# Fitting a nanobody to a LysR substrate-binding domain

A surface made of strands, loops and a short stretch of helix poses a mixed chemical problem. Its polar groups need new partners when they lose contact with water, while its nonpolar side chains need neighbors of matching shape. Here that surface belongs to the LysR substrate-binding domain-containing protein of Secundilactobacillus paracollinoides, and the binder is a 121-residue nanobody.

Target sequence: MTPTAAGRAILKEAQTIFTGVDAIKQIAEAQRGHAQVAFACLPCLNDWVIPNTLCQLRQSLPELAVSTTTANSGAIVDQVRADGVPFDIVIQDADDGQHRGVTYQPLFQDQYVLYVGRRSPLYGREMITYADVLAQPYIAYRDEFQTRNGGLTAMIAQRPRPNVQFRTDSLAVMKHLIASDDYVAFFPRYMSQQDSYLQSGAIQRLTVVDQPLTFTVSVVRRRQVALSSQETGVIENLEKVIRSAKLNPTDLKEGVPLSQN

Starting nanobody: QVQLVESGGGLVQAGGSLRLSCAASGFTFSINQMGWYRQAPGKQRELVAAILFDDSKYYADFVKGRFTISRGNAKNTVYLQMNSLSVEDTAVYYCATFYILIGQAYAKYYWGQGTQVTVSS

All structures and changes in binding described here are predicted, not measured. Residues are numbered sequentially along each chain, not by an antibody scheme. Each variant is built on, and compared with, the best design so far, called the template.

## G103A

G103A is expected to weaken binding greatly. The binder's Gly103, in the third antigen-binding loop (CDR3), only grazes target Gln92, and the alanine variant yields no reliable model of the complex. The loop may need a backbone shape that glycine adopts more easily than other residues.

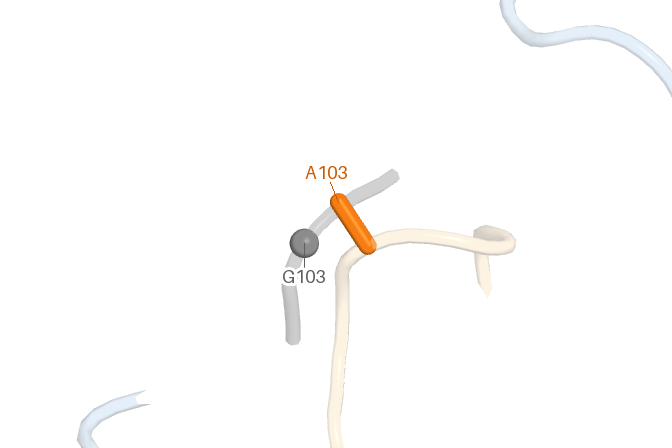
G103A, with the old side chain gray and the new orange; target residues are blue in close-ups, though none is near enough to appear here. Dashes in these pictures mark polar contacts in a single prediction; the text counts only contacts that most of the models share.

## A107T

The change is A107T, and the predicted hold on the target is much looser. Binder Ala107, in CDR3, forms a backbone-to-backbone hydrogen bond with target Thr214. With threonine, the binder cannot be placed with confidence, perhaps because a branched side chain crowds this close pairing.

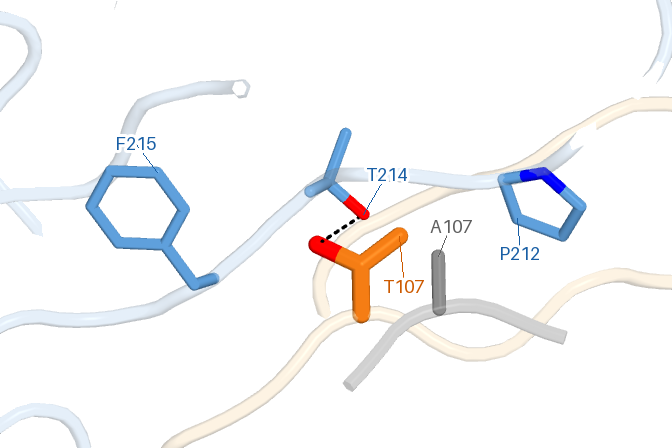
A107T beside target Pro212, Thr214 and Phe215.

## I100L

For I100L, predicted binding improves relative to the template. In CDR3, Ile100 rests against target Gln109, Thr214 and Phe215, while leucine keeps Gln109 and Phe215. No added contact explains the gain, but moving the branch away from the backbone may ease the fit. I100L is carried forward.

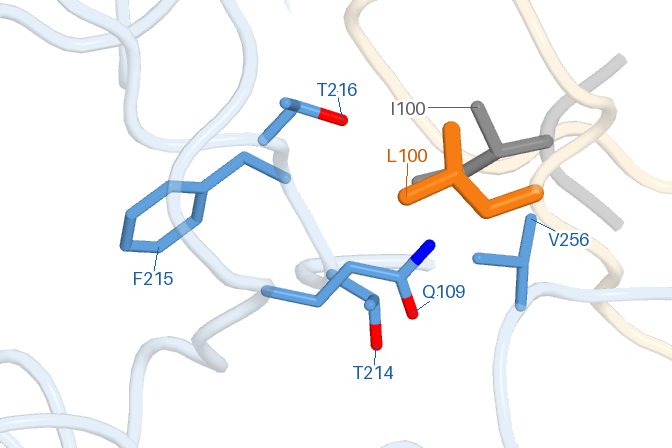
I100L with target Gln109, Thr214, Phe215, Thr216 and Val256.

## L100A

With L100A, the binder is computed to bind far more weakly than the template. Leucine's packing against target Gln109 and Phe215 gives way to glancing contact with Gln109 and Leu258, and the binder shifts. A methyl group is probably too small for this space, and Leu100 stays.

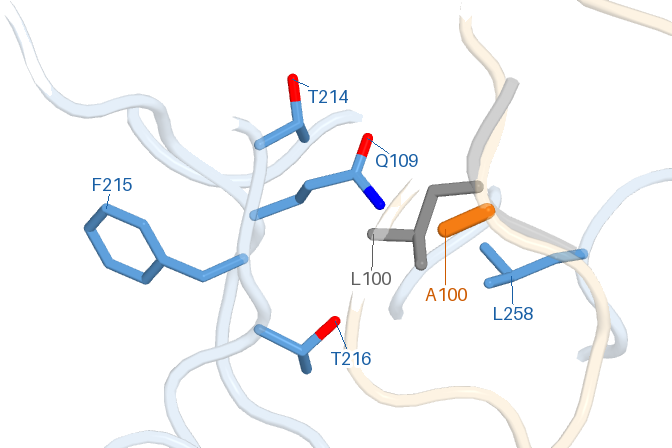
L100A with target Gln109, Thr214, Phe215, Thr216 and Leu258.

## F98I

With F98I in place, the modelled binder plausibly binds better. Phe98 of CDR3 lies along the target loop from Val209 to Pro212, whereas isoleucine meets only Pro212. A compact aliphatic group may suit the proline ring without pressing on polar Asp210 and Gln211. F98I joins the template.

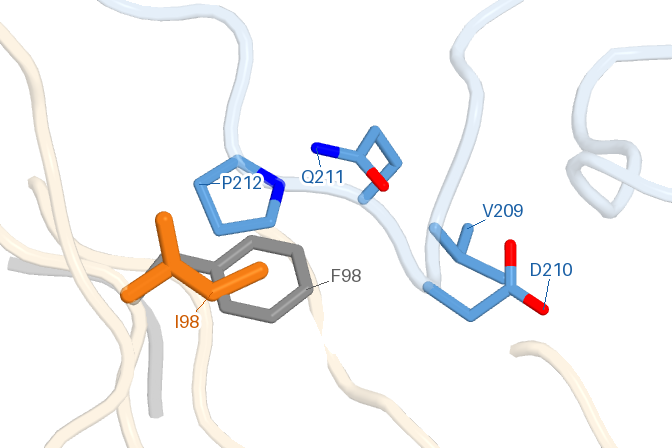
F98I against target Val209, Asp210, Gln211 and Pro212.

## D55G

Set side by side, the D55G variant and the template are predicted to bind about equally. Neither aspartate nor glycine at this CDR2 position makes lasting contact with the target, which fits the neutral result. The template keeps Asp55.

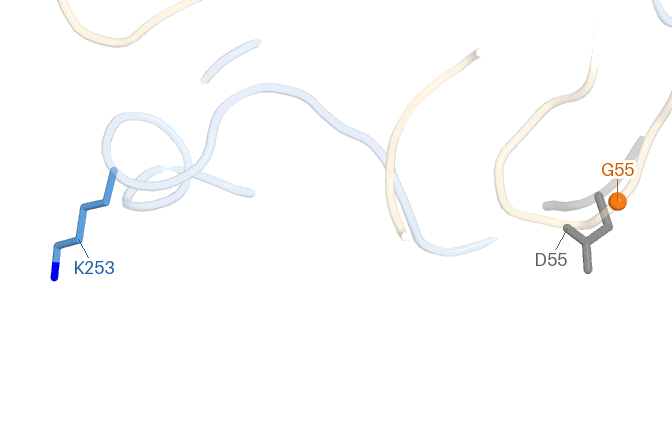
D55G near target Lys253.

## F29Q

F29Q is expected to weaken binding. Phe29, in CDR1, has no persistent target contact, while glutamine brushes target Gln109, Pro249 and Leu258 in a shifted pose. Lost contacts at this position cannot explain the result, though the ring may support the binder's own loop. Phe29 stays.

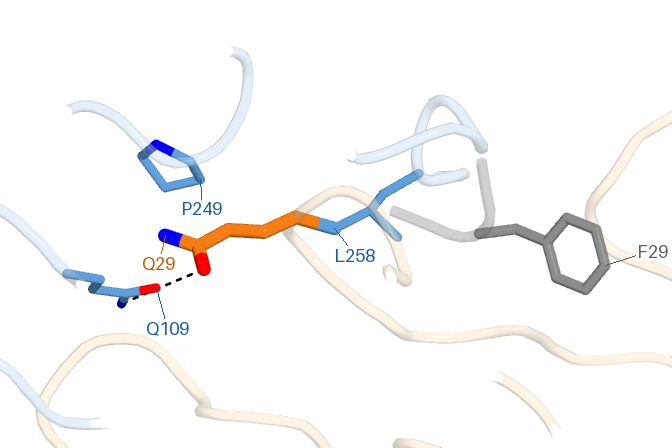
F29Q, with the old binder laid onto the new pose, near target Gln109, Pro249 and Leu258.

## S30M+F53W

The change is S30M+F53W, and the predicted hold is much looser. In CDR2, Phe53 sits against target Asp251, Leu252 and Lys253, but tryptophan finds no stable partner. In CDR1, Met30 skims target Leu258, where serine had no regular contact. The binder shifts, possibly to accommodate the added bulk. Neither mutation can be blamed alone, and neither is kept.

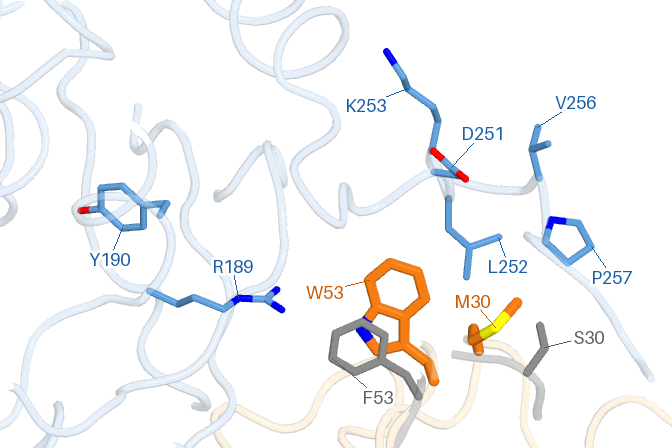
S30M+F53W with target residues including Asp251, Leu252 and Lys253.

## F53P+L101P

For F53P+L101P, predicted binding improves relative to the template. Pro53 gives up the packing on target Asp251, Leu252 and Lys253, and CDR3's Pro101 lightly touches target Gln109, where leucine had no lasting contact. Binder Ala105 and Tyr106 also lose contact with target Ala94 and Asp93, respectively.

These contacts do not explain the gain. Proline restricts the backbone, so one or both mutations may hold a loop in a favorable shape. Both enter the template.

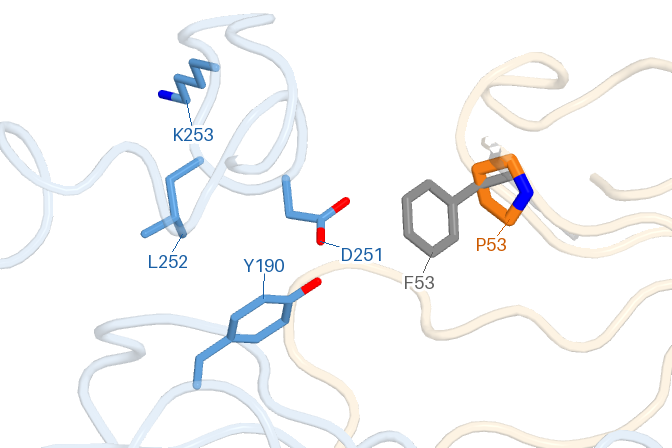
F53P near target Tyr190, Asp251, Leu252 and Lys253.

## K57F+L100F

With K57F+L100F, the binder is computed to bind far more weakly than the template. CDR2 position 57 grazes target Met127 either way. Phe100 still meets target Gln109, Thr214 and Phe215, but lacks the hydrogen bond that the template's Leu100 backbone now makes to Gln109.

Binder Leu47 gains contact with target Asp210, while binder Ile31 leaves target Thr250 and binder Gln104 loses its backbone hydrogen bond to target Thr216. The larger ring may displace CDR3, although the pair does not isolate it. The template stands.

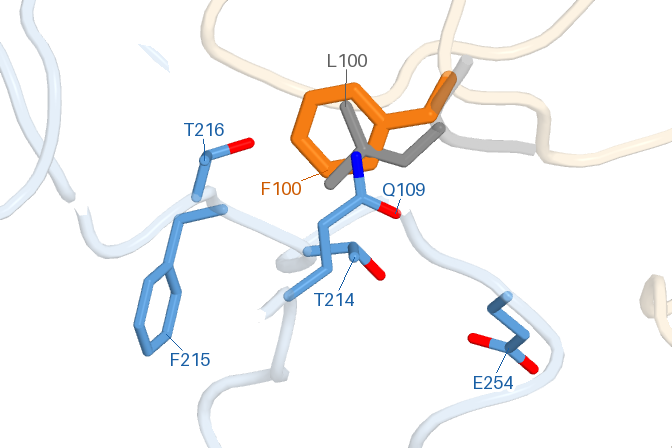
L100F with target Gln109, Thr214, Phe215, Thr216 and Glu254.

## Y106F

With Y106F in place, the modelled binder plausibly binds about the same. Tyr106 of CDR3 nestles among target Ala94, Gly151, Ala154, Met155 and Phe215, and hydrogen-bonds to the Gly151 backbone. Phenylalanine loses that bond but keeps the packing and adds target Ile91, while binder Tyr99 gains a hydrogen bond to target Glu254. Either the ring matters most or the gains offset the loss. Tyr106 stays.

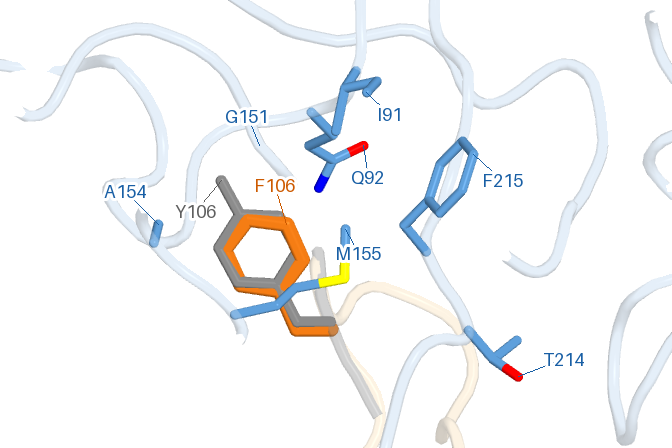
Y106F among target residues including Ile91, Gly151, Ala154, Met155 and Phe215.

## Y58H+G103F

Set against the template, the Y58H+G103F variant is predicted to bind much more weakly. In CDR2, His58 keeps target Met127 and Val209 but loses Thr129. Phe103 trades glycine's backbone hydrogen bond to target Gln92 for contact with target Pro106, and binder Ala105 regains target Ala94. G103A makes the loss of glycine a likely cause, but histidine may contribute. Neither is kept.

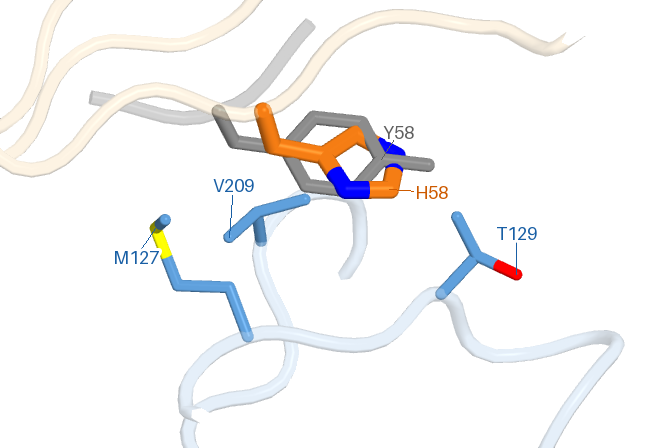
Y58H beside target Met127, Thr129 and Val209.

## Q33K+A50L

Q33K+A50L is expected to weaken binding greatly. In CDR1, Gln33 hydrogen-bonds to the backbone of target Val209, whereas lysine forms a salt bridge with target Glu254. In CDR2, Leu50 packs against Val209, which alanine scarcely reaches. Binder Ala105 regains target Ala94, but binder Ile31 and Ser56 lose target Thr250 and Met127, respectively. The new contacts apparently fail to repay the losses, and the pair is dropped.

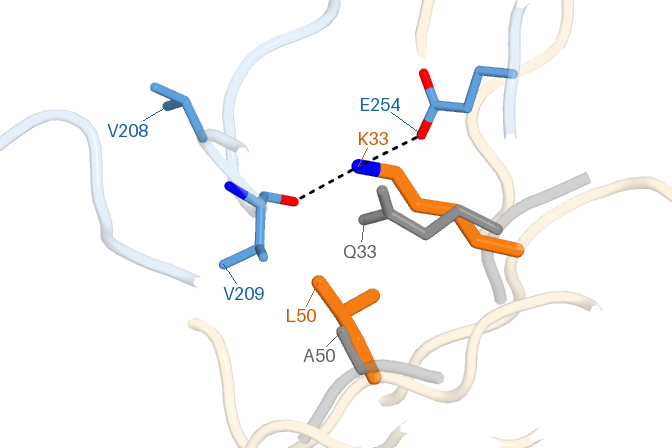
Q33K+A50L with target Val208, Val209 and Glu254.

## L100P+Y109I

The change is L100P+Y109I, and the predicted hold is much looser. Pro100, which has no backbone NH, keeps only target Thr214, losing Phe215 and both the packing and hydrogen bond with Gln109. Binder Ile109, also in CDR3, keeps target Pro212 but loses tyrosine's packing on Asp210 and its hydrogen bond to that residue's backbone. Binder Ile31 and Gln104 also lose their links to target Thr250 and Thr216. Either mutation could be responsible, and the template stands.

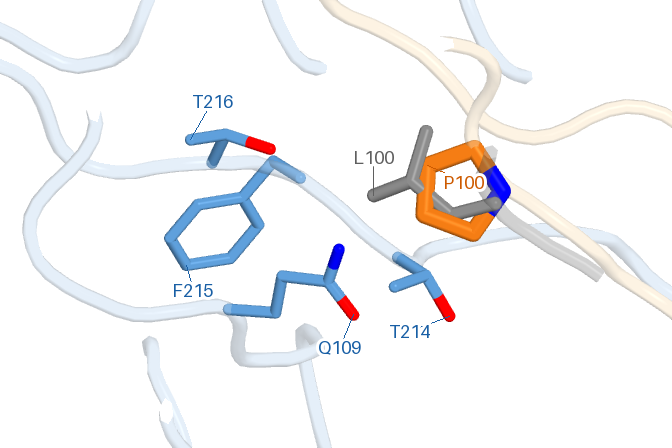
L100P with target Gln109, Thr214, Phe215 and Thr216.

## Y109E

For Y109E, predicted binding weakens relative to the template. Like isoleucine, glutamate retains target Pro212 but loses both interactions with Asp210. This suggests that tyrosine's reach and hydroxyl matter here, and repulsion between the two carboxylates may add to the cost. Tyr109 stays.

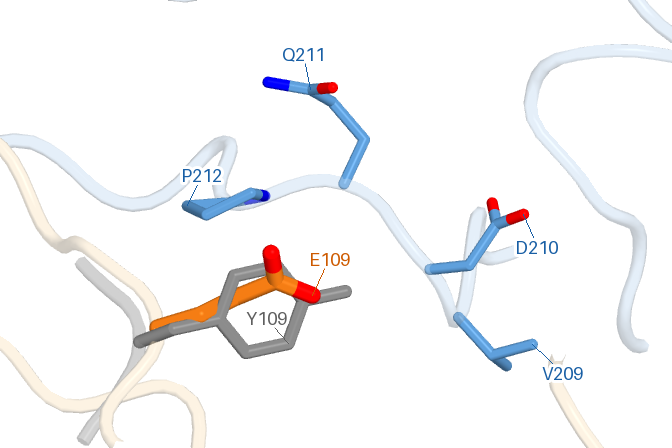
Y109E beside target Val209, Asp210, Gln211 and Pro212.

## F53P+F98I+I100L+L101P

The best design overall carries these four mutations. It is predicted to bind far better than the starting nanobody, and its interface is modelled with confidence.

Final sequence: QVQLVESGGGLVQAGGSLRLSCAASGFTFSINQMGWYRQAPGKQRELVAAILPDDSKYYADFVKGRFTISRGNAKNTVYLQMNSLSVEDTAVYYCATIYLPIGQAYAKYYWGQGTQVTVSS

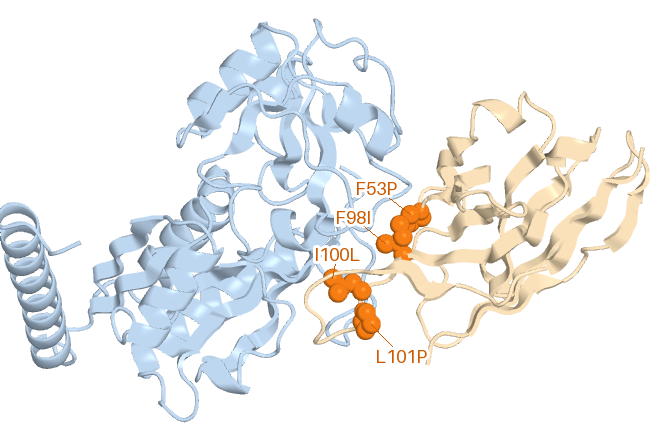
The final complex, with the target pale blue, the binder pale orange and side chains that differ from the start as orange spheres.

## What this target wants from a binder

The predictions favor a CDR3 that lies close along the target's strand. The backbones of binder Gln104, Ala105 and Ala107 bond to target Thr216 or Thr214, and that of Gly103 to target Gln92. Glycine at 103 and alanine at 107 are preferred to the larger residues tried.

Among binder side chains, they favor leucine at 100 against target Gln109 and Phe215, a compact isoleucine at 98 against target Pro212, an aromatic ring at 106 against target Ala154 and Met155, and tyrosine at 109 to reach the backbone of target Asp210. Binder Gln33 bonds to target Val209, and binder Leu52, Ser56 and Tyr58 cover target Met127, though none is tested alone. Prolines at 53 and 101 are favored as a pair.

The predictions argue against shrinking binder position 100 to alanine, placing an acid at 109, or giving Phe29 a polar replacement merely because it lacks target contacts. They also discourage adding bulk for the sake of new contacts when existing hydrogen bonds are lost in exchange.